The target was a cupin type-2 domain-containing protein from the fungus Tremella mesenterica.

Target sequence: MSHTIRRVVLGHNPDGSQTFSDESLQAVKQQGGWHTGQAFHLPEYNPDPLKLFKERDLPPPGLYGAPAQVLWIDFPPNTPSPEHFTPTLDLIIITIGSLQLKLHDGREILLNAGDLFVQVAAVHQWINPTDQMARFVGICLPTQEIKVDGKNLDQPPFNFTKFLFVPP

Starting binder, a 69-residue minibinder: SEAKAELEAIFNQLRGQFPDSPDIQKFLSMFDLDRMSDEQLRKYSALFKPEAEAGDEEQVLGLIIIFML

Predicted structure:
Amino acid sequence: MSHTIRRVVLGHNPDGSQTFSDESLQAVKQQGGWHTGQAFHLPEYNPDPLKLFKERDLPPPGLYGAPAQVLWIDFPPNTPSPEHFTPTLDLIIITIGSLQLKLHDGREILLNAGDLFVQVAAVHQWINPTDQMARFVGICLPTQEIKVDGKNLDQPPFNFTKFLFVPP
Amino acid sequence: SEAKAELEAIFNQLRGQFPDSPDIQKFLSMFDLDRMSDEQLRKYSALFKPEAEAGDEEQVLGLIIIFML
Repeated sequence: MSHTIRRVVLGHNPDGSQTFSDESLQAVKQQGGWHTGQAFHLPEYNPDPLKLFKERDLPPPGLYGAPAQVLWIDFPPNTPSPEHFTPTLDLIIITIGSLQLKLHDGREILLNAGDLFVQVAAVHQWINPTDQMARFVGICLPTQEIKVDGKNLDQPPFNFTKFLFVPP
Repeated sequence: SEAKAELEAIFNQLRGQFPDSPDIQKFLSMFDLDRMSDEQLRKYSALFKPEAEAGDEEQVLGLIIIFML
């Protein structure tokens, strides 16, 4: 099973002529059979396009340091992932196979390749219920913490950590 | 609880292995173990124990991505 994604980046040389790169990016194998990859990132708001293209291969300042990250996850067959909560906007497209999204209240939504999921700082769980590998590609952007009546949201049964993305 | 003590030990090992990784230190600081159920504690211990035993920073950073989406 290949755990690669093709990344094509179109941009410009310093003289203004158009150019591109075309690369095969390799995900990192994780314990439990997931594969995770970092495909691209926005290093700062309103970037200089020439600098962005020139520096396209530099690592981000950190997983939590970039205004936006383009990530992908390959889910092994028949595998639930940890239920979690982060204060993020996740723009997610299923690109291979299908993934079950499980909500805090136990409702389940099956997402197929080509479906768009927008996650707005909500507790959720990904489950690959199928006999095949599944993949999504996601853009992860920080949000403010959710506050209700001046207090951070705390949702049972989720009575453990509140994950925070704090920009540098 | 015994489940809490196990995950706490795993996290302390990771903190000690990667003191200069801002991402790992920040990620580990996001957990409030006192609020986690024993089931949650055991699931996270199973997930992170092999990574702590291996001591591979890139593997830990890659695993964190599962929690970013």

The site combined a largely hydrophobic pocket, lined by target strand residues including L71, I73, I92 and F136, with surrounding segments bearing Q30, Q31, Y64 and F160. The binder's fourth helix and terminal L69 occupied the pocket, while its second and third helices lay around it. All structures and binding outcomes described here were predicted by computation, and none came from an assay. Each variant was compared with the reference, the best design up to that point.

## Variant 1: Q40D

Q40D, in the binder's third helix, was computed to be favorable. Q40 had rested on target F160, whereas D40 met target P82 and lay near the like-charged E83. The pose shifted, bringing binder M30 and D32 into backbone hydrogen bonds with target N159 and P157. Since neighboring acids tend to repel, the benefit probably came from this repositioning. The variant became the reference.

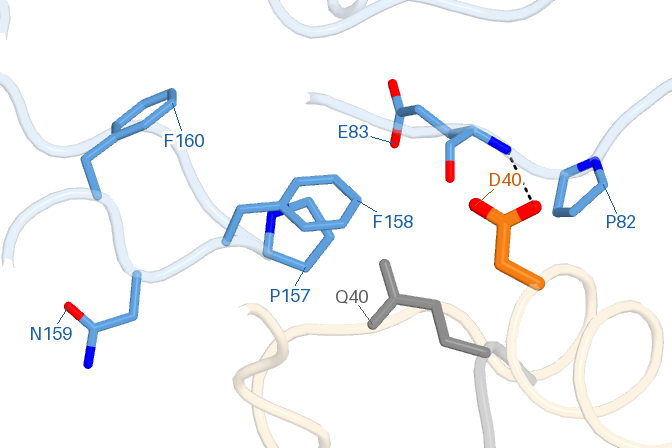
Q40D near target P82, E83 and F160, with the old side chain in gray, the new one in orange and target residues in blue. These views use one predicted model apiece and draw its polar contacts as dashes; the text counts only contacts that most of the models share.

## Variant 2: L61Q

In the fourth helix, L61Q was computed to be neutral, leaving the reference unchanged. Glutamine lay against target L63 as leucine had, suggesting that its methylene groups could supply this contact.

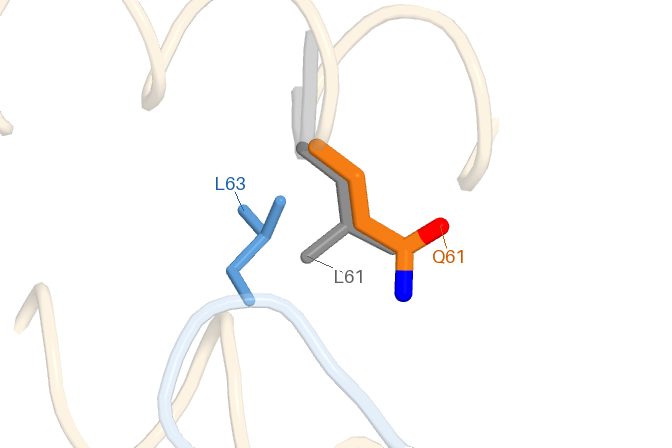
L61Q beside target L63.

## Variant 3: A46E

The third-helix replacement A46E was computed to be unfavorable and was discarded. A46 had no stable target contact, and E46 only grazed target Q31. Binder E51 meanwhile lost its hydrogen bond and packing with Q31, so the added acid may have displaced a useful neighbor.

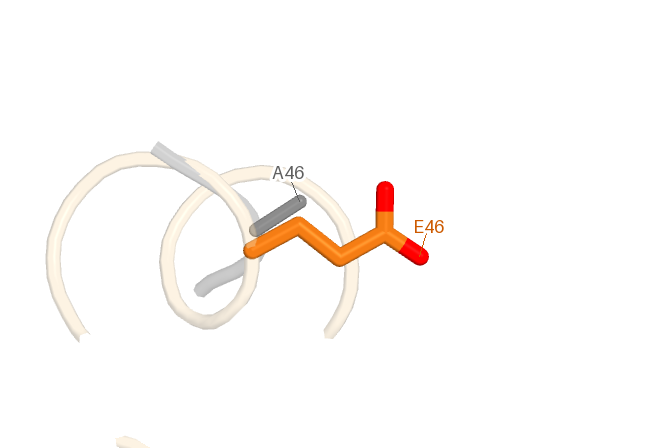
A46E, with no target residue near enough to be drawn.

## Variant 4: M30K

Replacing M30 with lysine in the second helix was computed to be unfavorable. Methionine had contacted target T86 and F163 and formed a backbone hydrogen bond with N159; lysine touched target V166 instead. The salt bridge from binder R35 to target D154 also disappeared. The cost plausibly lay in disturbing this particular arrangement, and M30 was retained.

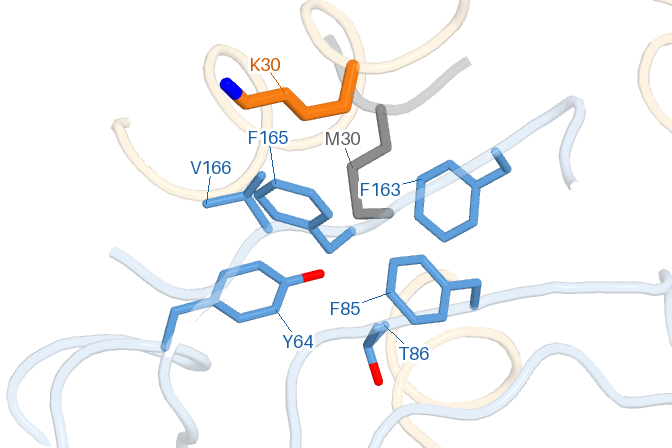
M30K among target T86, F163 and V166.

## Variant 5: Q59F and F67I

Together, the fourth-helix replacements Q59F and F67I were computed to be strongly unfavorable. F59 packed against target K29 and Q30, where glutamine had only brushed Q30. However, I67 made just glancing contacts in place of the ring's packing on target P82 and H84, and binder E51 lost its hydrogen bond to target Q31. Isoleucine may have been too short, but the two effects were not separated. Neither replacement was kept.

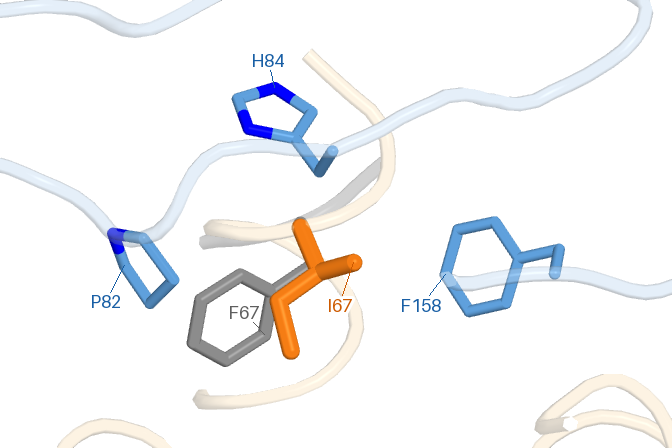
F67I near target P82, H84 and F158.

## Variant 6: E51S

E51S, in the third helix, was computed to be unfavorable. Glutamate had packed against and hydrogen-bonded to target Q31, while serine held no lasting contact. Binder L63 also lost its backbone hydrogen bond to target Q30. Position 51 appeared to need reach as well as polarity, and the reference stood.

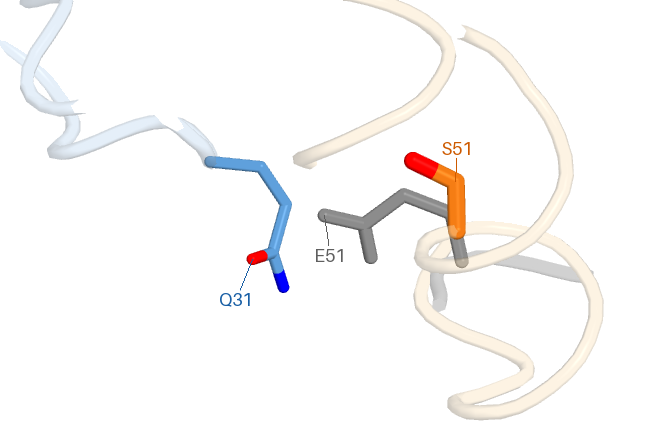
E51S beside target Q31.

## Variant 7: Q59E and L61Q

The combination of Q59E and L61Q was computed to be strongly unfavorable and was dropped. In the reference, Q59 had grazed target Q30 and L61 had rested on target L63, but the variant could not be placed reliably, so contacts offered no explanation. Because L61Q alone had been neutral, the penalty presumably arose from Q59E in this sequence context or from the pairing.

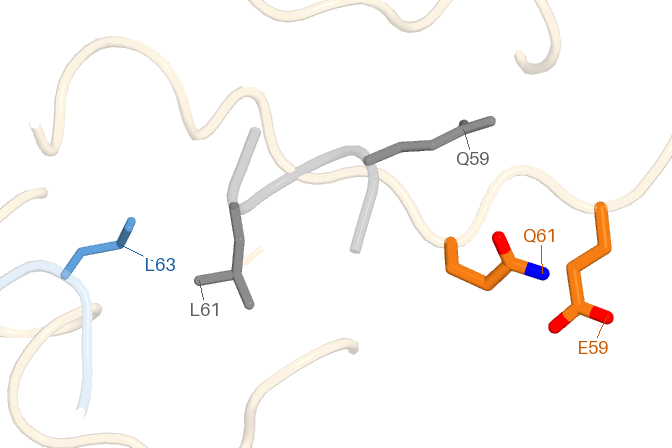
L61Q and Q59E laid onto the earlier design's pose, with target L63.

## Variant 8: E51Y and Q59E

Pairing E51Y with Q59E was computed to be favorable. Like glutamate, Y51 packed on target Q31, but it hydrogen-bonded to Q30 and the Q31 backbone. E59 replaced a faint contact with Q30 by a hydrogen bond to Q31. Elsewhere, binder M30 and I64 regained target Y64, while the backbone bonds acquired in variant 1 were lost.

Glutamine amides both donate and accept hydrogen bonds, which probably suited the tyrosine hydroxyl and the carboxylate. Neither replacement could be credited alone, although Q59E was evidently not prohibitive in itself. Both entered the reference.

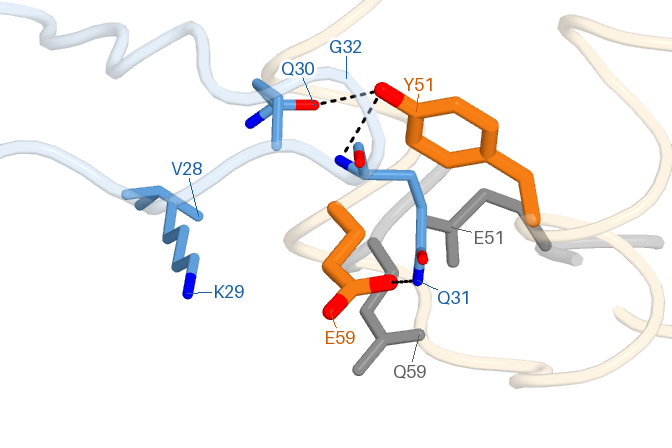
E51Y and Q59E along target V28 to G32, including Q30 and Q31.

## Variant 9: I65K

I65K, in the fourth helix, was computed to be unfavorable. Isoleucine had packed among target T36, Q38, L63, L71 and I73. Lysine reached G37 but gave up L63 and I73, and binder D23 lost contact with target Y64. A flexible, charged chain seemed a poor match for this partly hydrophobic recess, and I65 stayed.

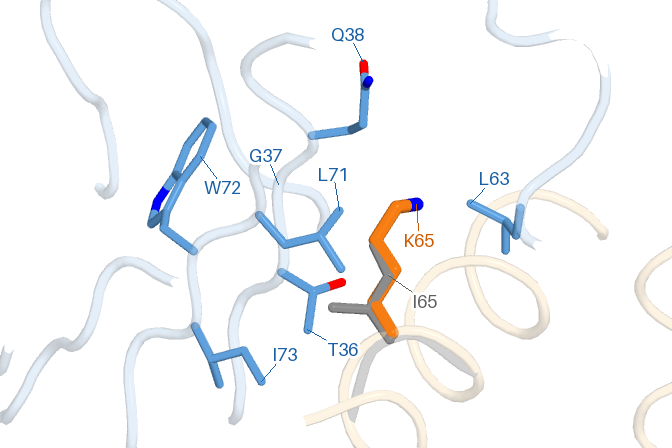
I65K among target T36, Q38, L63, L71 and I73.

## Variant 10: M68F

At the end of the same helix, M68F was computed to be unfavorable and was not adopted. Methionine had packed on target L63. Phenylalanine added target Y64, L71 and C140 and a backbone hydrogen bond to T86, while binder L61 lost target L63. The broader contacts did not account for the result, though the rigid ring may have crowded the pocket.

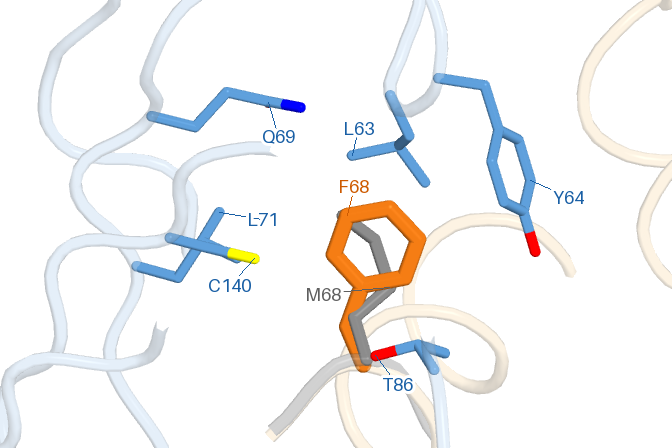
M68F near target L63, Y64, L71 and C140.

## Variant 11: K43S

Shortening K43 to serine in the third helix was computed to be favorable. Lysine had grazed target V166, and serine only grazed target F163. The more notable change was nearby, where binder F31, M36 and Y44 all gained packing on target F160. Removing the long, charged chain may have let this hydrophobic cluster close around the ring. The variant became the reference.

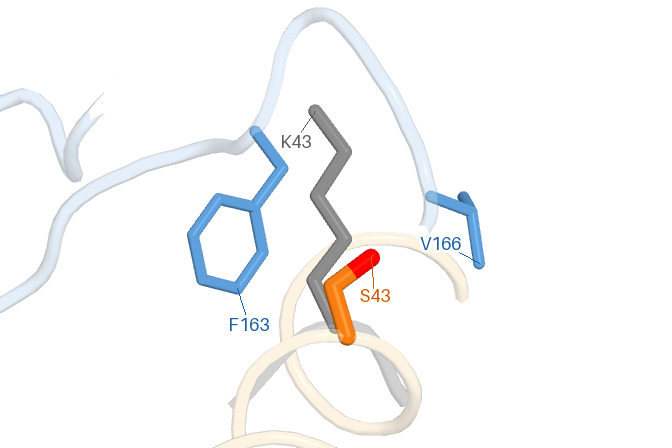
K43S near target F163 and V166.

## Variant 12: M30K and D32N

M30K combined with the loop replacement D32N was computed to be neutral, and the reference was unchanged. Lysine packed on target Y64 just as methionine had, neither residue at position 32 held a stable contact, and binder L47 lost target F163. Unlike in variant 4, lysine preserved the existing contact, presumably through its aliphatic stem, although compensation by D32N could not be excluded.

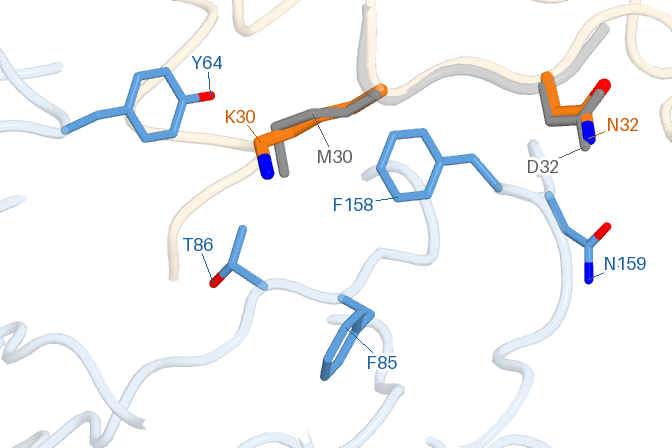
M30K and D32N near target Y64, T86 and N159.

## Variant 13: L47I and Y51L

The third-helix pair L47I and Y51L was computed to be strongly unfavorable and was rejected. L47 had packed on target W34 and F163, whereas I47 had no persistent contact. L51 only skimmed target Q31 and lacked tyrosine's hydrogen bonds, and binder L63 lost its backbone bond to target Q30. Altered branching at 47 and lost polarity at 51 could each have contributed.

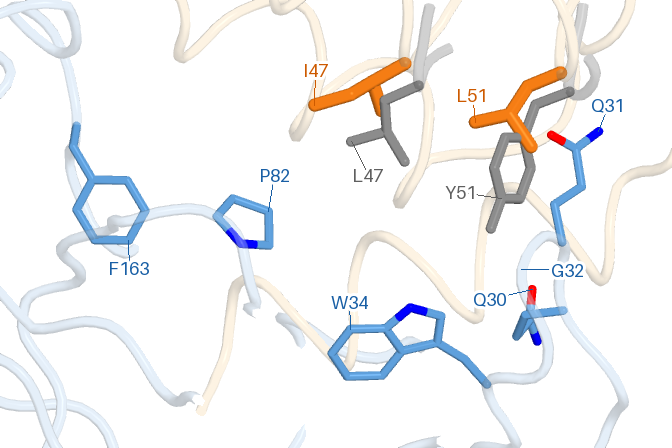
L47I and Y51L near target Q30, Q31, W34 and F163.

## Variant 14: P50R

P50R, also in the third helix, was computed to be unfavorable. Arginine kept proline's packing on target Q31 and added a hydrogen bond to its backbone, but binder F31, M36 and Y44 all left target F160. Proline may have shaped the helix in a way that supported this cluster, and it was retained.

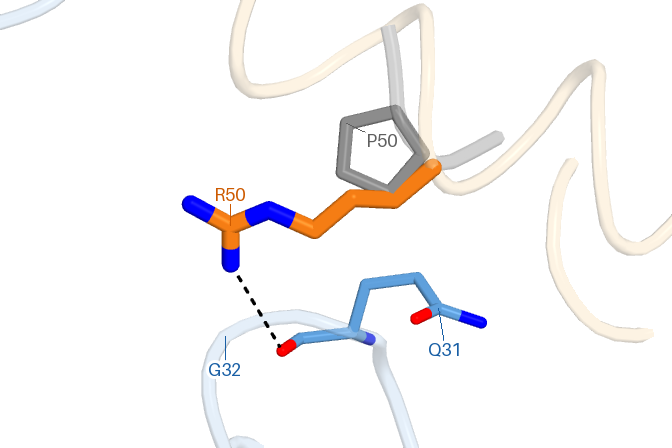
P50R beside target Q31 and G32.

## Variant 15: F31H

In the loop after the second helix, F31H was computed to be unfavorable. Phenylalanine had packed on target F160, while histidine merely brushed target L164. Binder M36 and Y44 lost F160 too, despite a new salt bridge from binder D40 to target K162. The smaller, more polar ring apparently could not sustain the cluster, and F31 remained.

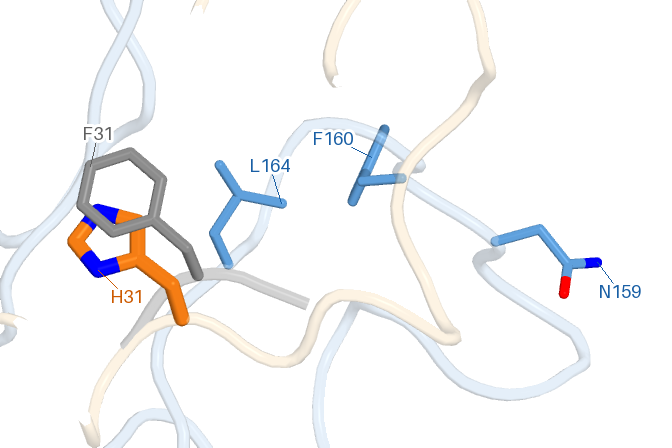
F31H near target F160 and L164.

## Variant 16: I65Y

Tyrosine in place of I65 was computed to be unfavorable and was not kept. Like lysine, it contacted target T36, G37, Q38 and L71 but lost L63 and I73, and binder D23 again left target Y64. This shared pattern suggested that the recess required a compact, branched shape, which neither longer side chain provided.

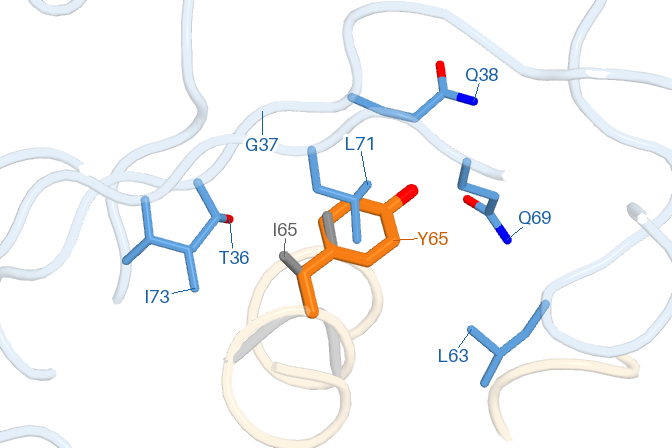
I65Y among target T36, Q38, L63, L71 and I73.

## Variant 17: L69Q

At the binder's C-terminus, L69Q was computed to be unfavorable, so leucine was retained. Glutamine preserved the backbone hydrogen bonds to target H124 and W126, added one to H84, and still touched L71, I73 and F136. It lost packing on target D90, I92 and C140. Burying an amide among mostly nonpolar side chains probably cost more than the added bond returned.

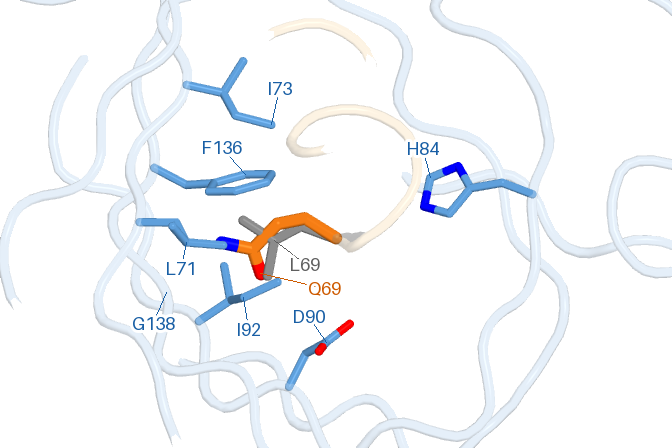
L69Q among target L71, I73, H84, I92 and F136.

## Final design and target preferences

The best design was variant 11, carrying Q40D, K43S, E51Y and Q59E. Its predicted binding was far more favorable than that of the starting design, and its interface was modelled with confidence.

Final sequence: SEAKAELEAIFNQLRGQFPDSPDIQKFLSMFDLDRMSDEDLRSYSALFKPYAEAGDEEEVLGLIIIFML

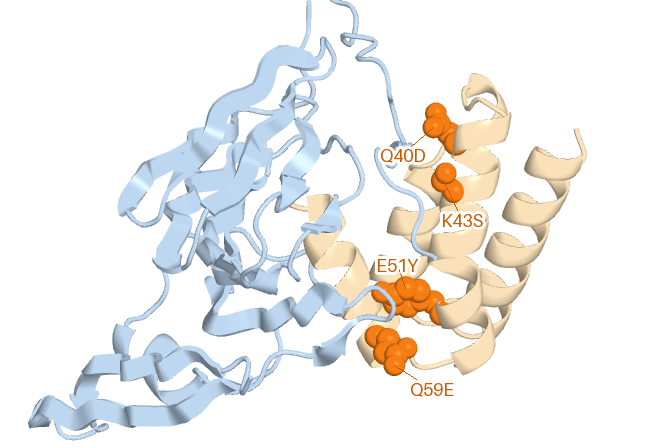
The final complex, with the target in pale blue, the binder in pale orange and side chains differing from the start as orange spheres.

In the pocket, the predictions favored branched aliphatic side chains at binder positions 65 and 69, with the terminal backbone bonded to target H124 and W126. Methionine was preferred to phenylalanine at 68. F67 against target P82 and L47 against target W34 and F163 also appeared worth keeping, though each was changed only within a pair.

Around the pocket, the predictions favored hydrophobic packing of binder F31, M36 and Y44 on target F160, with a small residue at 43, aspartate at 40 and proline at 50. Target Q30 and Q31 were best served by long hydrogen-bonding side chains, namely Y51 and E59 together. Binder D23, which engaged target L63 and Y64, and R35, paired with target D154, contributed contacts but were never varied.

The predictions disfavored longer side chains at binder position 65, a polar amide at 69, histidine at 31, glutamate at 46 and residues at 51 that could not bond to the target's glutamines. Tolerance at 30, 59 and 61 appeared to depend on context, and an added hydrogen bond or salt bridge generally did not offset the loss of hydrophobic packing.